Swaps in a minibinder against a bacterial Hsp70 family protein

The target is a bacterial Hsp70 family protein, possibly a single domain of it.

Target sequence: MGKVIGIDFGTTFSVIAHVNEHGQPEIIPNLESERITPSVIMFEDNLVTVGKIAKQSARAVPEQIVEFVKREMGKSKVEFFRAFNQKDYSPEELSALVLRKLKQDAETYLNEEVTDAVITVPAYFHDAEREATRNAGKIAGLNVLQVMNEPTAAALAYGYRPVG

Starting minibinder: SEKEYIAAKLRAAMALLPYADGAKAYKKALRVVARLIEKYENEDDKDEEFLDFLRALYAQLEKEYEEQKKKDAAEANQ

Folding the sequences together gives this model.
Amino acid sequence: MGKVIGIDFGTTFSVIAHVNEHGQPEIIPNLESERITPSVIMFEDNLVTVGKIAKQSARAVPEQIVEFVKREMGKSKVEFFRAFNQKDYSPEELSALVLRKLKQDAETYLNEEVTDAVITVPAYFHDAEREATRNAGKIAGLNVLQVMNEPTAAALAYGYRPVG
Amino acid sequence: SEKEYIAAKLRAAMALLPYADGAKAYKKALRVVARLIEKYENEDDKDEEFLDFLRALYAQLEKEYEEQKKKDAAEANQ
């Protein structure tokens, strides 16, 4: 059985955690040695880049950038898609690109395969958004053990606050 | 953005508490959150939204901690 990680998949950035050798949760830094990962995707020819580099490129190549995908979760491909490299990407598929980077960064840090995740979602997410979150994890190569509510209304306020 | 990172860190970590090492993990999480509440209560210009988040988190962790203590005690009696 591979490692399990906890994921806060945010509208603007994401954070990963794991249970360490002492049985306690702790944060996993990403490949860039940072503790947050911008939830931003950049499409180039046949290359997909997620995170800091994508965020930094947003002003230069905005037509190649996808941001704020979490807002679109639960929508079908008919309701929302982005088209790149002759493929239409649903919100689930776009979110999966972010989750795959998080999985890969965790695998690099842990030097082990990561197979399972628990993903937090806002309490106001309905069945469609929760199913979309599970599906995004599955597409990214994760077994989503649980989709858990964020703590209460205060967590909602922090989940939507602008980066200051 | 420090407060946004703290919130995201706590959310990601809380998701893993059911998979952590028993009541000890919850007790440590409670201590961490208690210290954060104390720190931000002592600021001159208090951020009540962030404090509300921390207090709600503390209350939720207390409930989960008590439930985990019951599970640990039941297992120790086997």

The structures here, and the binding outcomes drawn from their interfaces, are computed rather than measured.

1. Against the starting design, A8H/R11F likely loses on binding by a wide margin. Binder Ala8 lies against target Phe13 and Val15, while Arg11, also on helix 1, forms a salt bridge with target Asp8. The variant cannot be placed reliably. Histidine may crowd a tight spot, and phenylalanine cannot pair with an acid, but the two effects are not separated.

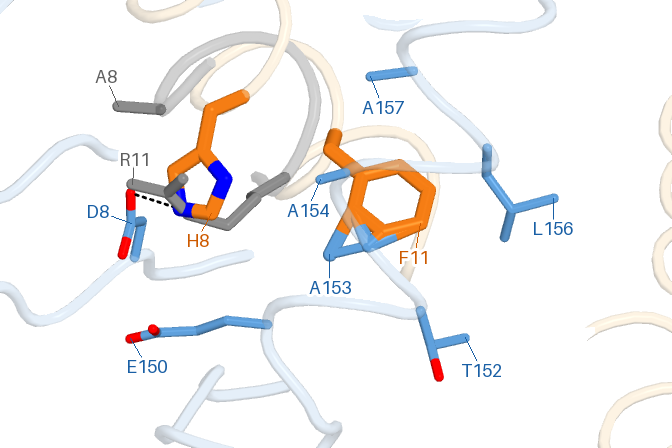
R11F and A8H near target Asp8 and Glu150, with old side chains gray, new ones orange and target residues blue. Only one of the repeated predictions is pictured each time, with dashes for its possible hydrogen bonds; some don't hold up in repeat predictions, and the text doesn't count them.

2. F50I/F53L, placed in the starting design, shifts predicted binding very unfavorably. Both binder phenylalanines, on helix 3, rest on target Tyr158, and Phe53 also covers target Ala154 and Ala155. No dependable pose emerges, perhaps because the smaller aliphatic side chains cannot fill the space the rings occupy.

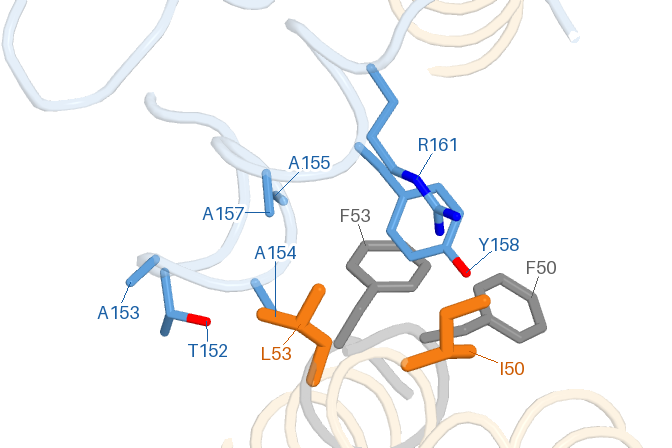
F53L and F50I laid onto the earlier pose, near target Ala154, Ala155 and Tyr158.

3. Introducing A8S/E75K is expected to raise binding. Binder Ser8 keeps alanine's packing on target Phe13 and Val15 and adds a hydrogen bond to target Asp8. Binder position 75, on helix 3, has no lasting contact as either residue. The small hydroxyl is the visible explanation, though it is not tested alone. This variant becomes the working design.

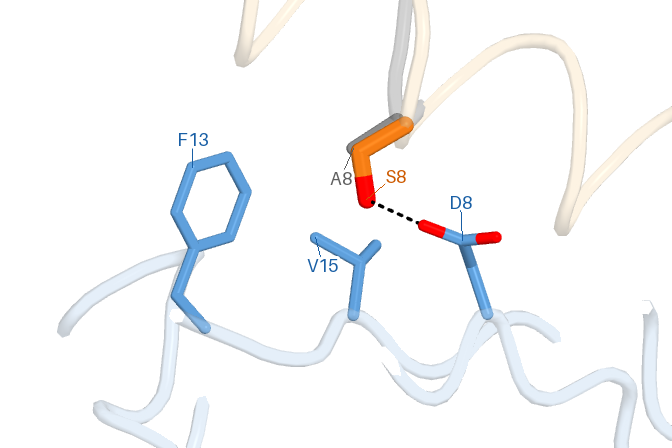
A8S with target Asp8, Phe13 and Val15.

4. Against the working design, A20S/Q60E is predicted to leave a much poorer binder. Binder Ala20, in the loop after helix 1, touches target Val19 and Pro25, and Gln60 on helix 3 only grazes target Pro151. The variant's placement is uncertain. Serine may suit that nonpolar patch less well, or glutamate may be repelled by target Glu150.

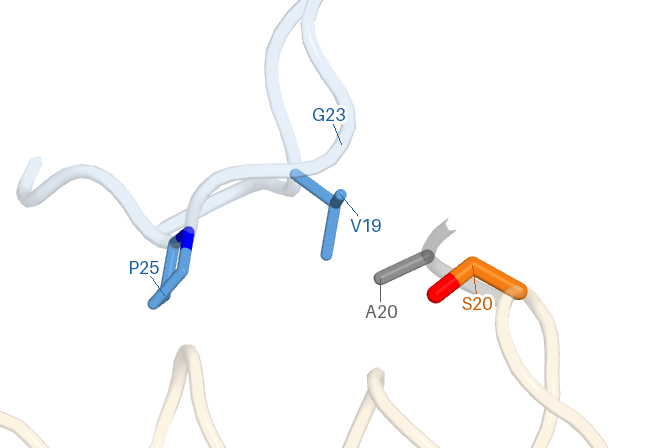
A20S with target Val19, Gly23 and Pro25.

5. The predicted binding call for D21P/K46D/Q60R is a large gain. Binder Arg60 reaches further than glutamine, lying on target Met148 and hydrogen bonding to the backbone of target Asn149, and binder Met14 gains contact with target Pro151. In the binder's loops, Pro21 still touches target Gly23 but gives up the backbone hydrogen bond, and position 46 stays off the interface. Arginine is the plausible source of the gain, and all three swaps carry forward.

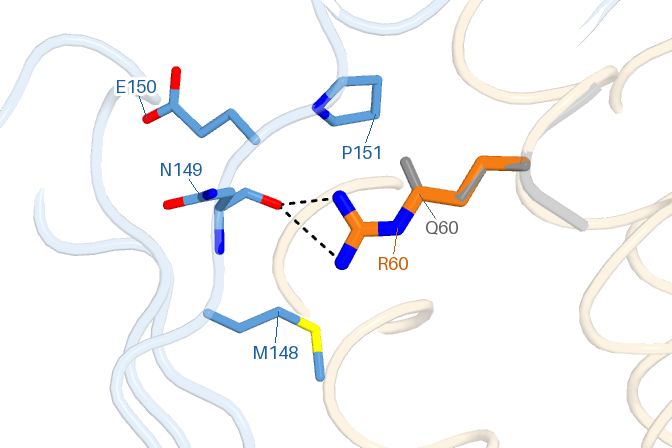
Q60R with target Met148, Asn149, Glu150 and Pro151.

6. S8A/A59V/E62D likely ties with the working design on binding. Binder Ala8 loses the hydrogen bond to target Asp8 but still packs there. On helix 3, Val59 picks up target Tyr160, Ala56 leaves target Thr152, and position 62 remains out of contact. The serine bond therefore seems dispensable, or its loss is offset. The working design keeps Ser8.

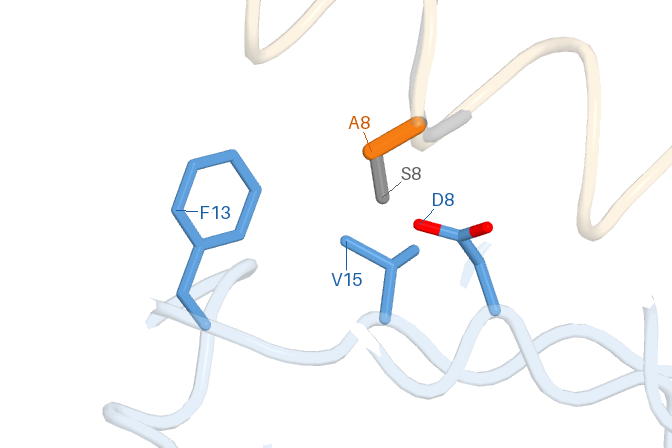
S8A with target Asp8, Phe13 and Val15.

7. P21H/A56R, placed in the working design, moves predicted binding sharply down. Binder His21 restores backbone hydrogen bonding with target Gly23. However, where binder Ala56 sits against target Pro151 and Thr152, arginine merely brushes target Ala154. The pose shifts, and binder Tyr5 loses target Val15. Position 56 probably lacks room for so long a side chain.

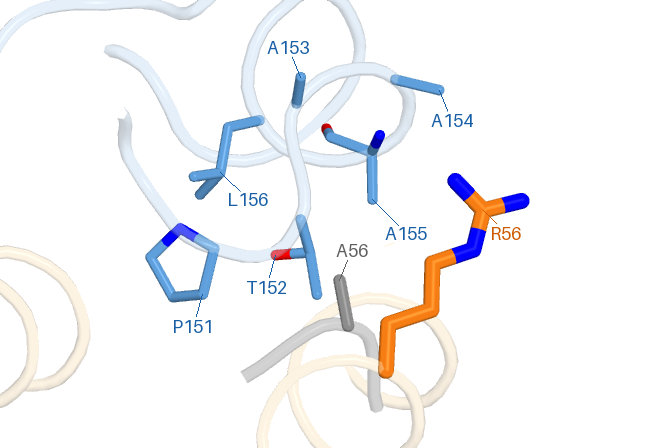
A56R with target Pro151, Thr152 and Ala154.

8. Introducing A15K/L57F is expected to lower binding greatly. Binder Ala15 on helix 1 meets target Val118, and Leu57 on helix 3 meets target Pro151. The model finds no convincing arrangement for the variant. Both swaps add bulk at nonpolar contacts, and lysine may also bury an unpaired charge.

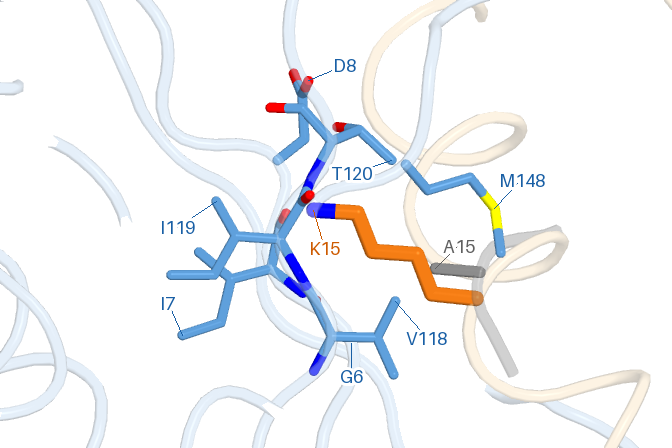
A15K laid onto the earlier pose, near target Gly6, Val118 and Thr120.

9. E4Y/P18T is predicted to make a far weaker binder than the working design. On helix 1, binder Glu4 rests on target Phe13, and Pro18 is only just within reach of target Met148. The variant has no trustworthy pose, and these modest contacts do not explain why.

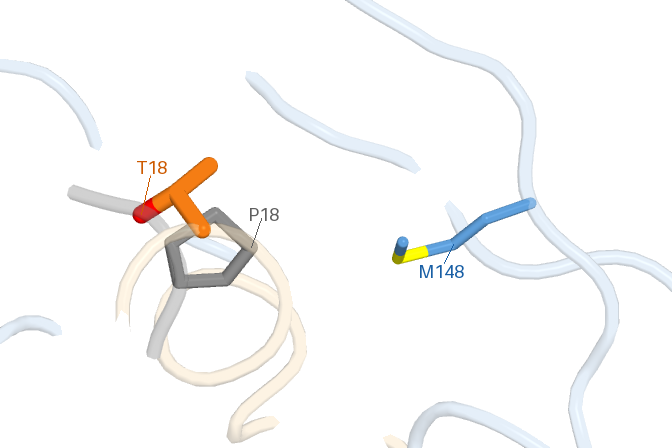
P18T beside target Met148.

10. The computed binding call for A12E/M14L is a large loss. Binder Ala12 faces target Val15, while Met14 extends over target Met148, Glu150 and Pro151. No reliable complex is found. Glutamate would press a charge against a hydrophobic residue, and branched leucine may lack methionine's flexible reach; either could be responsible.

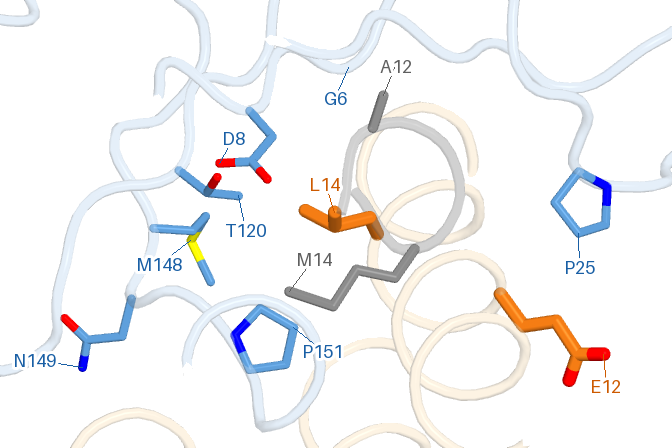
M14L and A12E near target Asp8, Pro25, Met148 and Pro151.

11. Against the working design, A15S/L16F likely loses heavily on binding. Binder Leu16 nestles among target Val4, Ile5, Gly6, Ala17, His18, Val19 and Pro25, and neighboring Ala15 meets target Val118. The variant does not dock with any certainty. A rigid ring may overfill the leucine site, while serine adds polarity to a nonpolar contact.

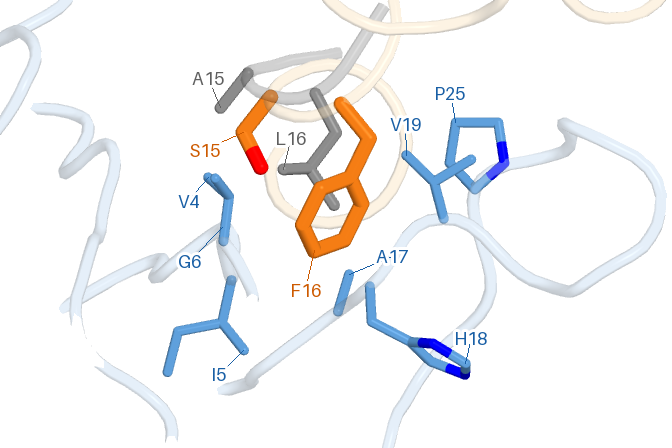
L16F and A15S laid onto the earlier pose, near target Gly6, Ala17, Val19 and Pro25.

12. E2Y/R60W shifts the working design's predicted binding strongly for the worse. Near the binder's N terminus, Glu2 has a salt bridge to target Arg35 that tyrosine cannot make. Trp60 keeps neither of arginine's contacts with target Met148 and Asn149, and binder Tyr5 slips off target Val15. Bulk alone apparently cannot replace a flexible hydrogen bond donor at position 60, though the lost salt bridge may matter too.

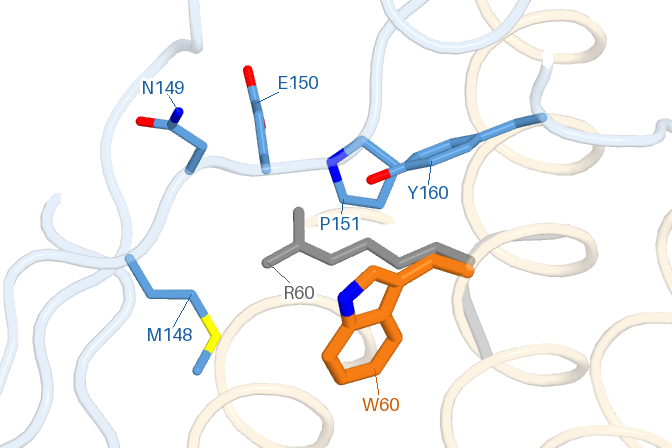
R60W with target Met148, Asn149 and Pro151.

13. Introducing A15E/Y19F/K63R is expected to cut binding substantially. Binder Ala15 and Tyr19 share target Val118, Tyr19 also covers target Leu145, and Lys63 on helix 3 makes no stable contact. The variant's pose is unresolved. Glutamate is the likeliest cause, since lysine and serine at position 15 also accompany losses, although none is tested alone.

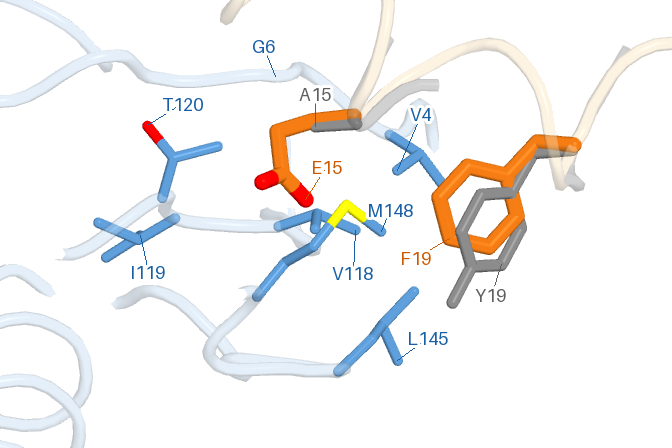
Y19F and A15E laid onto the earlier pose, near target Val118, Thr120 and Leu145.

14. Against the working design, A13V/A20P/F53A is predicted to give a much poorer binder. Binder Ala13 skims target Ala17 and Pro25, Ala20 touches target Val19, and Phe53 now lies on target Pro151. No credible placement results. Removing the ring may leave a gap, proline may distort the loop, and branched valine is less suited to a helix than alanine.

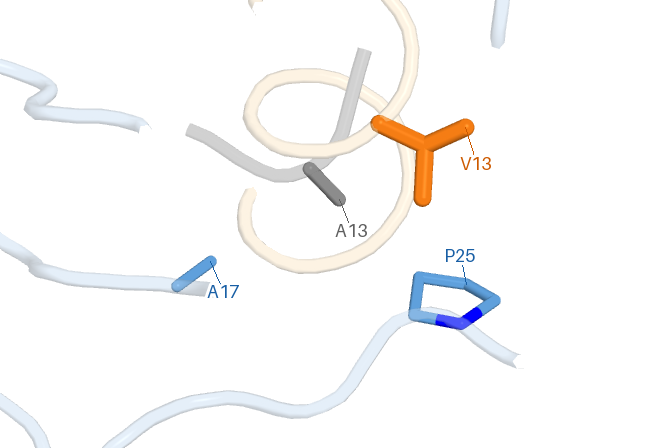
A13V with target Ala17 and Pro25.

15. The predicted binding call for A13E/P21D is a gain. Binder Glu13 packs along target Pro25 and Glu26, where alanine hardly reaches the surface, so its length probably counts for more than its charge. Binder Asp21 regains the backbone hydrogen bond with target Gly23 that proline does not form. Binder Ala20 gains target Pro25, while Arg11 loses target Thr120. Either swap may help, and both enter the working design.

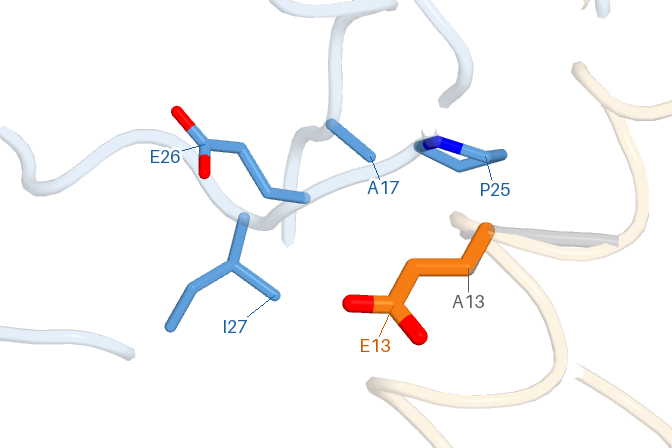
A13E with target Ala17, Pro25, Glu26 and Ile27.

16. S8Y/A20L/K28L likely loses badly to the working design on binding. Binder Tyr8 keeps target Phe13 and Val15 but not the hydrogen bond to target Asp8. Leu20 reaches the same residues as alanine, and Leu28 on helix 2 trades lysine's contact with target Gln24 for a glancing one with target Pro25. Binder Arg11 and Pro18 gain contacts, but Glu4, Tyr5 and Leu17 each lose one, suggesting that added bulk unseats helix 1.

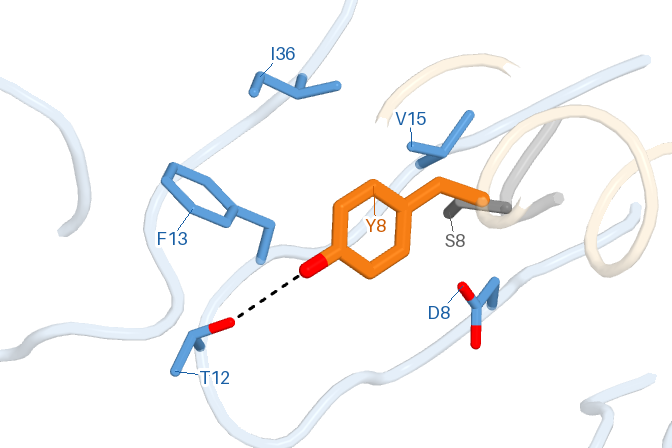
S8Y with target Asp8, Phe13, Val15 and Ile36.

17. K9Y/R11L, placed in the working design, shifts modelled binding steeply downward. Binder Tyr9 spreads beyond lysine's contact with target Ile27 to Val15, Arg35 and Ile36, and binder Glu13 gains target Ile27. Meanwhile, binder Tyr5 loses target Val15 and Arg35, and Met14 loses target Pro151. Binder Leu11 still touches target Asp8 and Glu150 but forfeits arginine's salt bridges to them. As with phenylalanine in trial 1, leaving these acids unpaired is a probable cost.

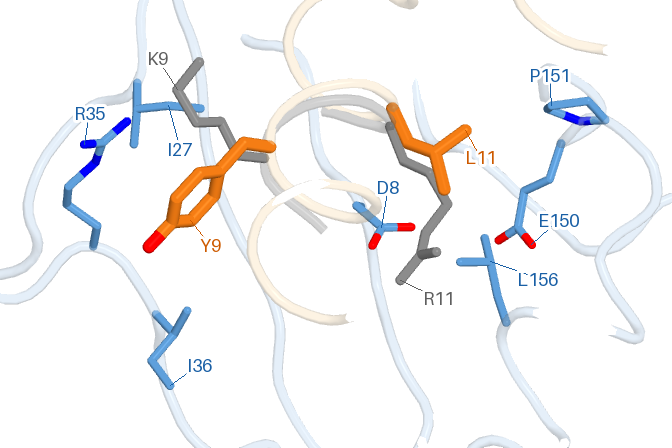
R11L and K9Y with target Asp8, Ile27, Arg35, Ile36 and Glu150.

The best design comes from trial 15 and differs from the start by A8S/A13E/K46D/Q60R/E75K. It is predicted to bind far better than the start, with a confidently modelled interface.

Final sequence: SEKEYIASKLRAEMALLPYADGAKAYKKALRVVARLIEKYENEDDDDEEFLDFLRALYARLEKEYEEQKKKDAAKANQ

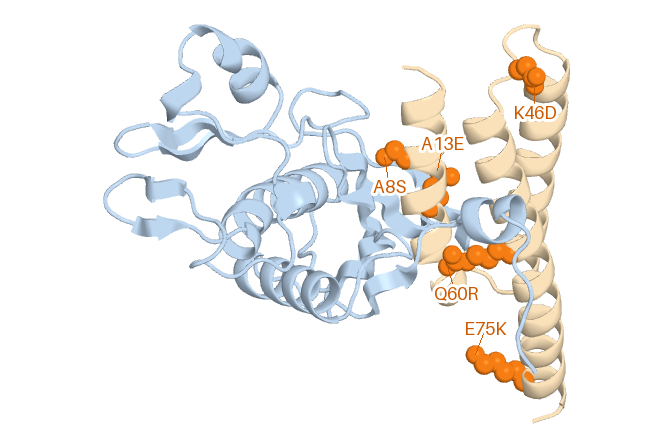
The final complex, with the target pale blue, the binder pale orange and side chains that differ from the start as orange spheres.

The predictions favor a binder whose helix 1 fits closely against the target's strands, although every preference here is inferred from combined swaps. Binder Leu16 fills the site around target Gly6, Ala17 and Val19, Arg11 pairs with target Asp8 and Glu150, and Met14 spans target Met148 and Pro151. Binder Tyr5 and Tyr19 cover hydrophobic patches at either end. Small residues are favored at binder positions 8 (serine or alanine), 12, 15 and 20, whereas position 13 accepts a longer glutamate, and Asp21 offers a backbone hydrogen bond to target Gly23.

On helix 3, the predictions favor binder Phe53 and Leu57 against target Pro151, a small Ala56 beside target Thr152, and Arg60 reaching the backbone of target Asn149. They disfavor bulk or charge at the small positions, hydrophobic replacements for either arginine, and shrinking Phe53 or enlarging Leu16. Extra contacts from a larger side chain offer no predicted benefit when its neighbors lose theirs.